# Recognizing the strands and turn of Rof

A surface rich in charged and polar side chains is already well served by water, so a binder must replace the hydrogen bonds it displaces while also fitting closely. The Escherichia coli protein Rof poses this problem to an antibody Fv at a site made of strands and a short turn.

Target: MNDTYQPINCDDYDNLELACQHHLMLTLELKDGEKLQAKASDLVSRKNVEYLVVEAAGETRELRLDKITSFSHPEIGTVVVSES

Starting Fv: VH: QVQLQESGPGLVKPSETLSLTCTVSGFSDSRYGIHWVRQAPGKGLEWLGVIASSRKTEYNTPFTSRLTISVDTSKNQFSLKLSSVTAADTAVYYCARADKGTLAHWGQGTLVTVSS VL: EIVLTQSPDFQSVTPKEKVTITCRASQSVLEFLHWYQQKPDQSPKLLIKHASELLSGIPSRFSGSGSGTDFTLTINSLEAEDAATYYCQQTFTEPLTFGQGTKLEIK

Structure prediction before any mutation:
Amino acid sequence: MNDTYQPINCDDYDNLELACQHHLMLTLELKDGEKLQAKASDLVSRKNVEYLVVEAAGETRELRLDKITSFSHPEIGTVVVSES
Amino acid sequence: QVQLQESGPGLVKPSETLSLTCTVSGFSDSRYGIHWVRQAPGKGLEWLGVIASSRKTEYNTPFTSRLTISVDTSKNQFSLKLSSVTAADTAVYYCARADKGTLAHWGQGTLVTVSS
Amino acid sequence: EIVLTQSPDFQSVTPKEKVTITCRASQSVLEFLHWYQQKPDQSPKLLIKHASELLSGIPSRFSGSGSGTDFTLTINSLEAEDAATYYCQQTFTEPLTFGQGTKLEIK
Repeated sequence: MNDTYQPINCDDYDNLELACQHHLMLTLELKDGEKLQAKASDLVSRKNVEYLVVEAAGETRELRLDKITSFSHPEIGTVVVSES
Repeated sequence: QVQLQESGPGLVKPSETLSLTCTVSGFSDSRYGIHWVRQAPGKGLEWLGVIASSRKTEYNTPFTSRLTISVDTSKNQFSLKLSSVTAADTAVYYCARADKGTLAHWGQGTLVTVSS
Repeated sequence: EIVLTQSPDFQSVTPKEKVTITCRASQSVLEFLHWYQQKPDQSPKLLIKHASELLSGIPSRFSGSGSGTDFTLTINSLEAEDAATYYCQQTFTEPLTFGQGTKLEIK
């Protein structure tokens, strides 16, 4: 029941798009507490749910945007993801 | 259960190409990368490189001119080729698979000796 | 490239004693530091991920701490089966790098 997708803030989305365009290695923190280093690869939408496609140690993962707490890179700084 | 197993010739002559295969079984999808790590006798672990699920490769700097990591998806087999070997390339070679960004699954390793 | 320096290189230890192994990174790796155990003629075995997260099936006498540049692996009451070489590894940035290893022996 609590898994309804909530779109993220447009500026936060734009920073993720930039990260994908430049294939930035992000430090990500997820809402479940998981932390990872992963290359941003793409942004995709499936059935109106948006995902960040990342590569972590060669493994491809799709991360729901509303399950990301924060992402950071030296060129972007730290972005705490908020709802739109 | 994920299982990895390295195979290949145990003896390679200097200046020739070392060629190894890693066979991966017991997995349910293809979204994983395969890493190669080696360990010279009595020495520590040295990361060689990775082939990602996207088939992009990244190699450790000393090996960029000699190392090729590839995959044959029809056989679910990963390959390592290291050209122009010397005695310094004598080592146990491991393949490993990441799980959530860490190398959680390792093959048993295979010793390759470079000798005349 | 991030250099990981372990200390000590070698330690001979009495059973049931507390053992501390350190790993220092040449620049911050945040918490992306992992610990492996390798017994003779075996593959490395992942013990702790992300500095402090103990993997399932690993005895609770093992623990990890630290962030940034200074990390510690602790064995609170050493058992004979813990004789092995221990490696730290970072995954903060490529190339992935390992510490030089710490060999523990039983007195």

However reasonable they seem, all structures and binding effects here are computed, not measured. Numbering runs sequentially along each chain. Antibody residues carry VH or VL, and unprefixed residues belong to Rof. Each candidate derives from the incumbent, the best design so far, and is compared with it.

## 1. CDR-L2 and CDR-L3

VL L55->V with VL T93->E is predicted to boost binding greatly. The starting Fv has no reliably defined placement on Rof, whereas this candidate settles into one and becomes the incumbent. Neither new side chain touches the target consistently, so direct contacts do not explain the gain.

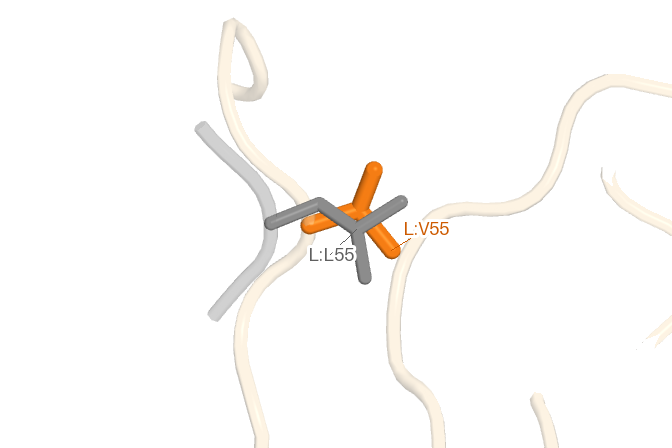
VL L55->V has no target residue near enough to draw; close-ups show old side chains in gray, new ones in orange and target residues in blue. The close-ups each come from a single predicted structure, whose polar contacts are dashed; the discussion ignores those that don't recur across predictions.

## 2. A hydroxyl in CDR-H2

VH S53->A is expected to enhance affinity slightly and is kept. Alanine gives up serine's hydrogen bond to T60 but preserves the backbone-to-backbone bond with G58 in the turn. The hydroxyl's bond may not repay the cost of shedding water.

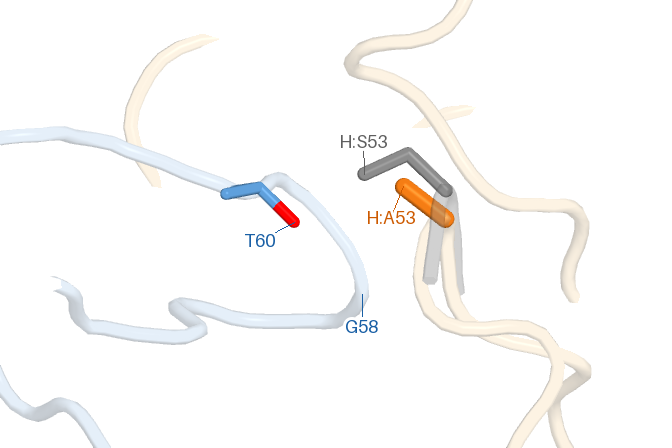
VH S53->A beside G58 and T60.

## 3. CDR-H3 and CDR-L3

Together, VH A98->K and VL T91->Y are predicted to impair binding severely. In the incumbent, which stands, the alanine rests against A57 and the threonine grazes Q37. The candidate has no dependable binding geometry, perhaps because one or both larger side chains lack room.

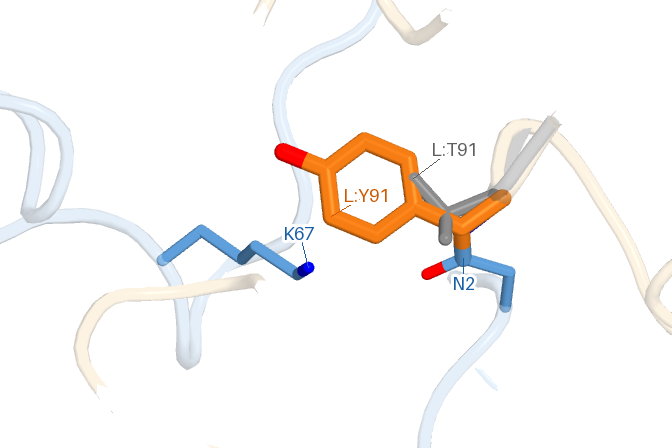
VL T91->Y with N2 and K67, the old binder superposed on the new pose.

## 4. The nonpolar residues of CDR-L1

VL L30->T and VL F32->S are expected to reduce affinity sharply, and both are discarded. The leucine lies against T27, while the phenylalanine covers T27, K35, L36 and Q37. With small hydroxyl-bearing replacements no convincing complex emerges, suggesting that this packing helps seat VL on the strands.

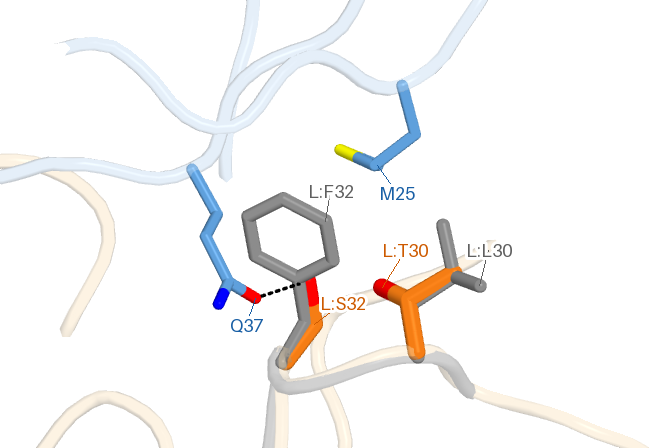
VL F32->S and VL L30->T with M25 and Q37, the old binder superposed on the new pose.

## 5. CDR-H1 and CDR-H2

Pairing VH R31->S with VH S54->Y is predicted to diminish binding greatly, so the incumbent stays. Its arginine forms a salt bridge with E59 and a backbone bond with T60, and its serine hydrogen-bonds to E55. The candidate's placement is uncertain, and either lost polar contacts or added bulk could be responsible.

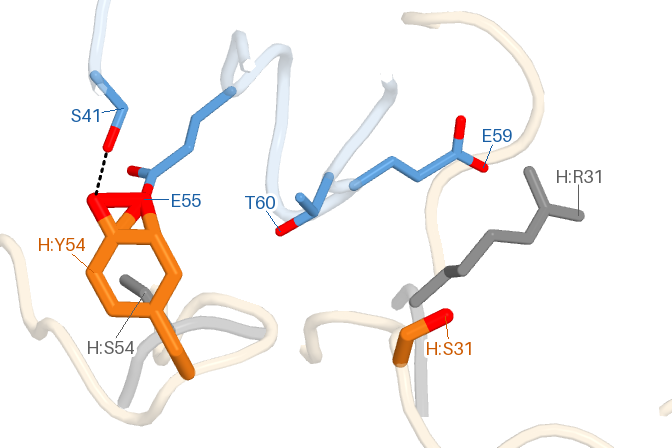
VH S54->Y and VH R31->S with S41, E55, E59 and T60.

## 6. Beside two glutamates

VH Y32->H and VH A52->S are predicted to improve binding slightly, giving a new incumbent. In CDR-H1, histidine leans on E59 as tyrosine does. In CDR-H2, serine keeps alanine's contact with G58 and adds a hydrogen bond to E55. Supplying a donor with little added bulk plausibly helps, though the two contributions cannot be separated.

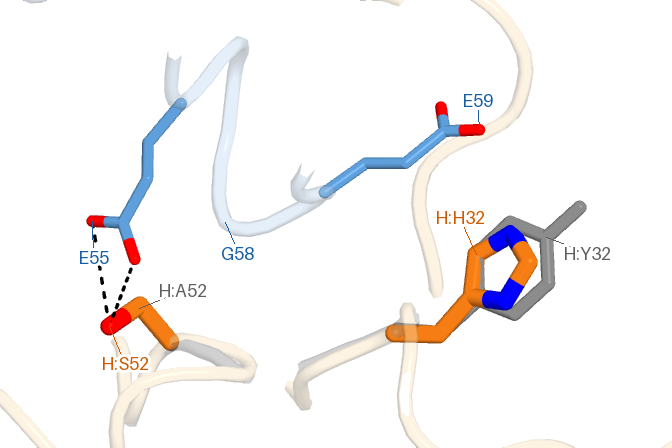
VH A52->S and VH Y32->H around E55, G58 and E59.

## 7. CDR-H2 and CDR-H3

VH K56->R with VH A104->S is expected to enhance affinity, and both changes carry forward. Lysine only brushes H23, whereas arginine forms a salt bridge with E55, albeit near the positive K39. VH position 104 makes no lasting contact in either form.

Nearby, VH S52 now presses against E55, VH S54 loses its hydrogen bonds to that residue, and VL E94 exchanges a salt bridge with K39 for proximity to the like-charged E55. The new ion pair may outweigh these costs, but the arginine is not tested alone.

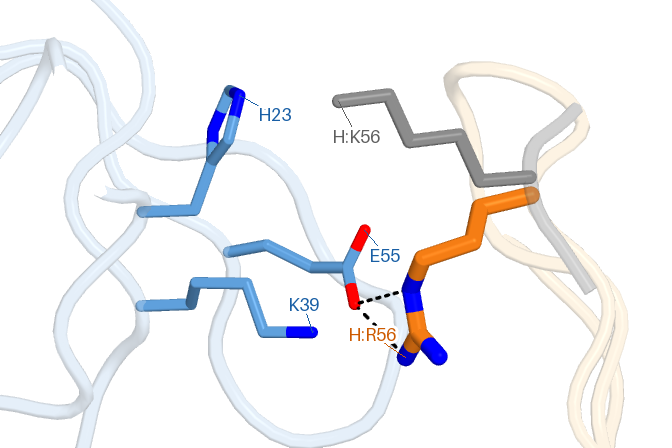
VH K56->R with H23, K39 and E55.

## 8. Polar groups in CDR-H2 and CDR-L1

The reversion VH A53->S, joined by VL L30->Q, is predicted to impair binding and is dropped with it. Serine keeps the G58 backbone bond and regains T60, while glutamine replaces packing against T27 with hydrogen bonds to T27 and K35. VH S54 also recovers E55, and VL E94 recovers K39. As in candidate 2, extra polar contacts may fail to pay for displaced water.

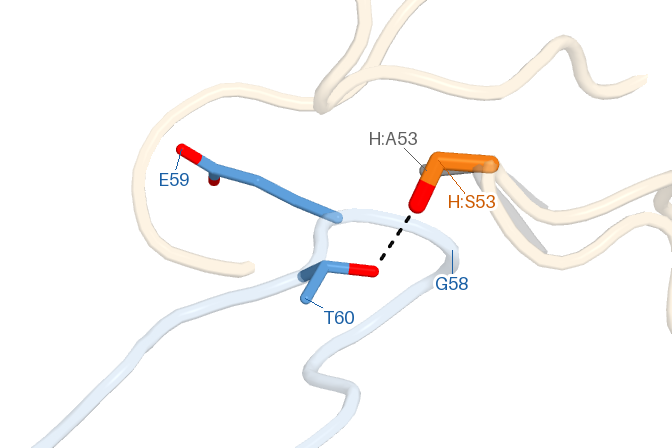
VH A53->S beside G58, E59 and T60.

## 9. Partners of E59 and E55

VH H32->Y and VH R56->I are expected to reduce affinity greatly, and neither is adopted. They remove the histidine that hydrogen-bonds to E59 and the arginine that pairs with E55, leaving no well-defined complex. Earlier incumbents tolerate this tyrosine, so suspicion falls more on isoleucine, a nonpolar group among charges.

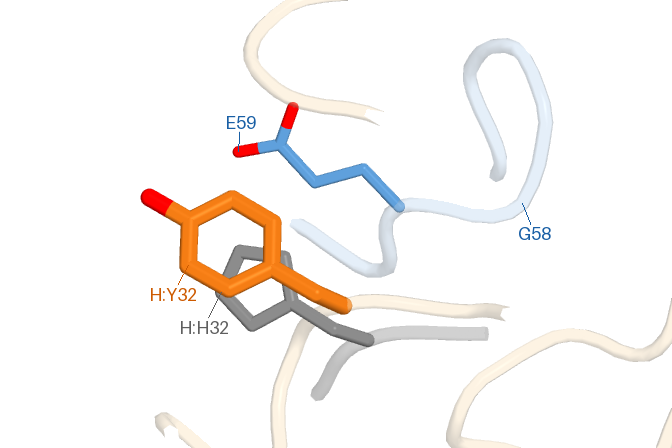
VH H32->Y beside G58 and E59.

## 10. A charge opposite E59

On its own, VH H32->R is predicted to diminish binding sharply, so histidine stays. Arginine still lies against E59 and turns the hydrogen bond into a salt bridge, so these contacts do not explain the loss. Since incumbents accommodate both tyrosine and histidine here, a ring may fit better than a long, flexible cation.

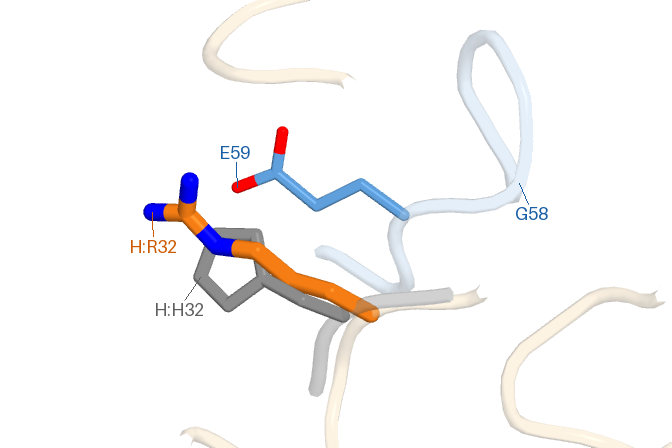
VH H32->R beside G58 and E59.

## 11. Side-chain size near the turn

VH S54->K with VH A98->W is predicted to impair binding severely and is set aside. The serine only skims E55 and T60, the alanine sits against A57, and the candidate cannot be placed reliably. Both candidates that enlarge VH A98 share this fate, suggesting tight space, although each carries a second change.

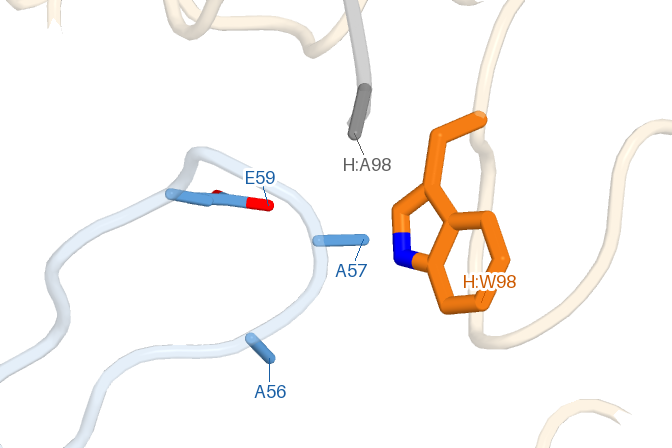
VH A98->W with A56, A57 and E59.

## 12. Two antibody glutamates

VH E58->D and the reversion VL E93->T are expected to reduce affinity, and the incumbent holds. Unlike the glutamate, the CDR-H2 aspartate forms a salt bridge with K39. Other polar contacts appear, including one from VH R56 to S41, but VH S52 loses its packing against E55 and VL L30 against T27. That loosening may matter, as may an indirect effect of VL position 93, which still lacks a steady partner.

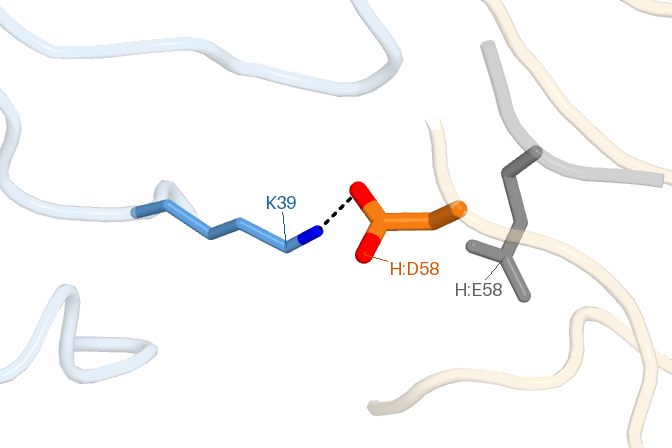
VH E58->D beside K39.

## 13. A lysine in CDR-H3

VH K100->H is predicted to leave binding essentially unchanged, and the incumbent keeps its lysine. The backbone hydrogen bond to E59 persists, histidine adds a bond to R61, and VH R31 gains contact with T60 and a salt bridge with E62. The shared backbone bond may count for more than either side chain.

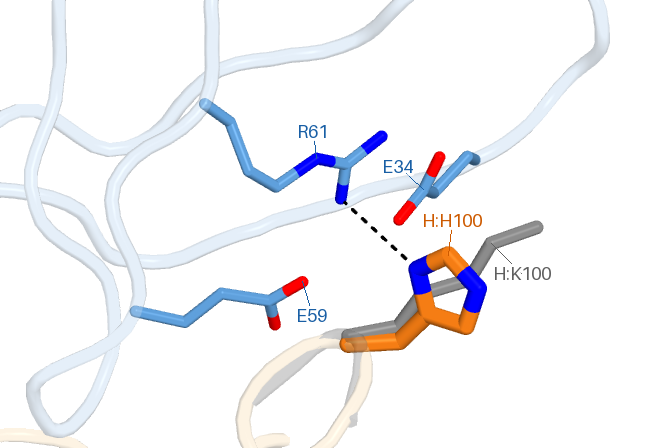
VH K100->H with E34, E59 and R61.

## 14. Redistributing bulk in VH

With VH H35->V and VH S52->Y, expected affinity stays about level, and the incumbent remains. Histidine lies against A57 and hydrogen-bonds to its backbone, whereas valine scarcely reaches the turn. Tyrosine gives up serine's bond to E55 but spreads across E55 through E59, bonding to the backbones of A57 and G58. Among other shifts, VH A53 loses its G58 bond and VH E58 pairs with K39. One ring seemingly compensates for removal of the other.

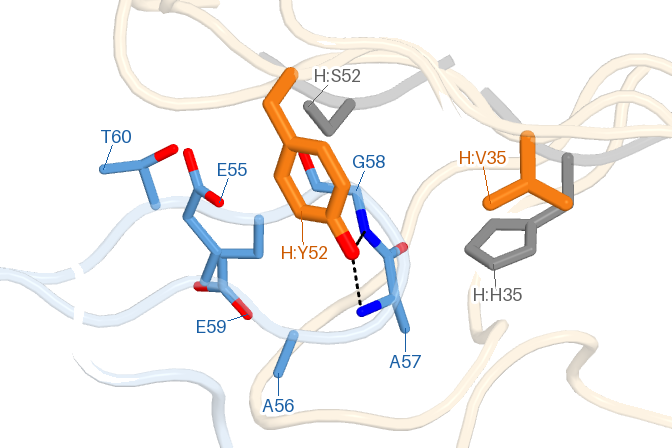
VH S52->Y and VH H35->V along E55 through T60.

## 15. A ring and a charge reversal

VH A53->Y and VL E31->K are predicted to diminish binding greatly, and both are rejected. Tyrosine retains the G58 backbone bond and adds packing against T60, though VH H32 loses its bond to E59. In CDR-L1, glutamate's packing and salt bridge with K35 vanish. Repulsion between lysines is a plausible cause, but the tyrosine may contribute.

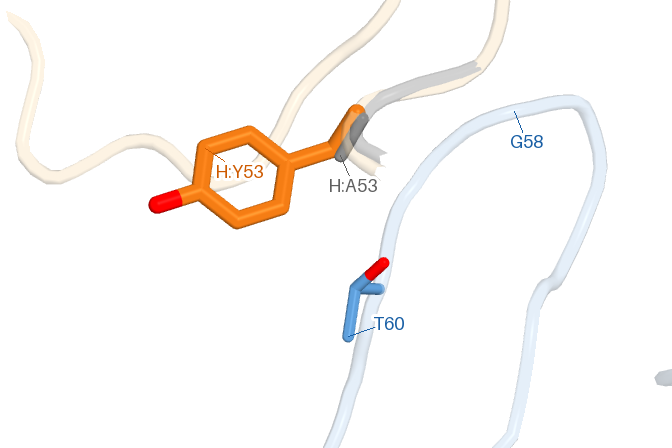
VH A53->Y beside G58 and T60.

## 16. Around Q37

VL T91->H with VL F92->Q is expected to reduce affinity sharply and is not retained. Histidine meets Q37 more fully than threonine does. Glutamine keeps the backbone bond to Q37 but replaces aromatic packing with another hydrogen bond. Polar contacts form elsewhere, yet VH R56 loses its salt bridge with E55. The missing ring, the missing ion pair or both may account for the decline.

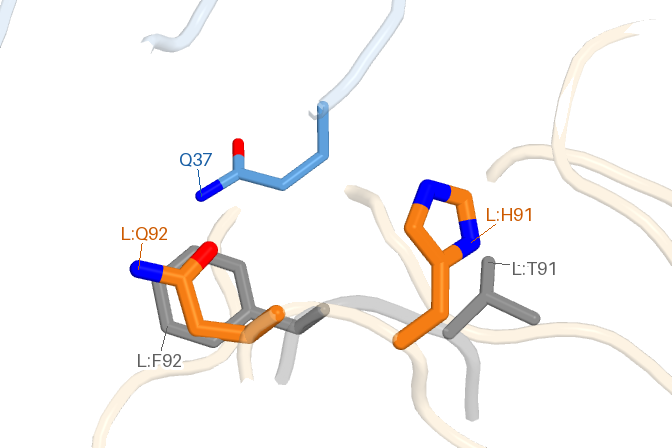
VL F92->Q and VL T91->H beside Q37.

## What Rof asks of a binder

Candidate 7 is the best overall, with a confidently modelled interface. Its accumulated changes are VH Y32->H, VH A52->S, VH S53->A, VH K56->R, VH A104->S, VL L55->V and VL T93->E. Together they are predicted to improve binding greatly over the start.

Final Fv: VH: QVQLQESGPGLVKPSETLSLTCTVSGFSDSRHGIHWVRQAPGKGLEWLGVISASRRTEYNTPFTSRLTISVDTSKNQFSLKLSSVTAADTAVYYCARADKGTLSHWGQGTLVTVSS VL: EIVLTQSPDFQSVTPKEKVTITCRASQSVLEFLHWYQQKPDQSPKLLIKHASELVSGIPSRFSGSGSGTDFTLTINSLEAEDAATYYCQQTFEEPLTFGQGTKLEIK

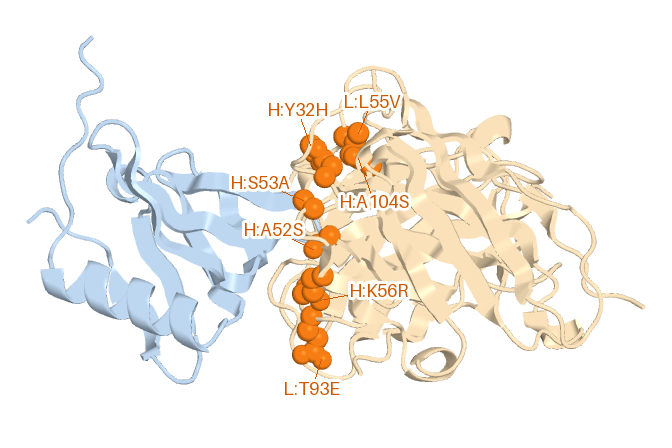
The final complex, with Rof in pale blue, the Fv in pale orange and side chains that differ from the start as orange spheres.

The predictions favor a close grip on the A57–G58 turn, with backbone bonds from VH G33 and VH A53 and a small residue at VH position 98. VH H35 and VH S52 complete the grip, although valine and tyrosine together serve about as well. For the flanking glutamates, the favored partners are VH H32 at E59 and VH R56 at E55.

On the neighboring strands, the predictions favor nonpolar packing by VL L30, aromatic rings at VL F32 and VL F92, and the acidic VL E31 opposite K35. The pair VL V55 and VL E93 is also favored, despite making no steady contact.

They argue against arginine at VH position 32 and, less certainly because the changes come in pairs, against enlarging VH A98, reversing the charge of VL E31 or trading VL packing for polar groups. At this site, an extra hydrogen bond or salt bridge is by itself a poor guide to predicted affinity.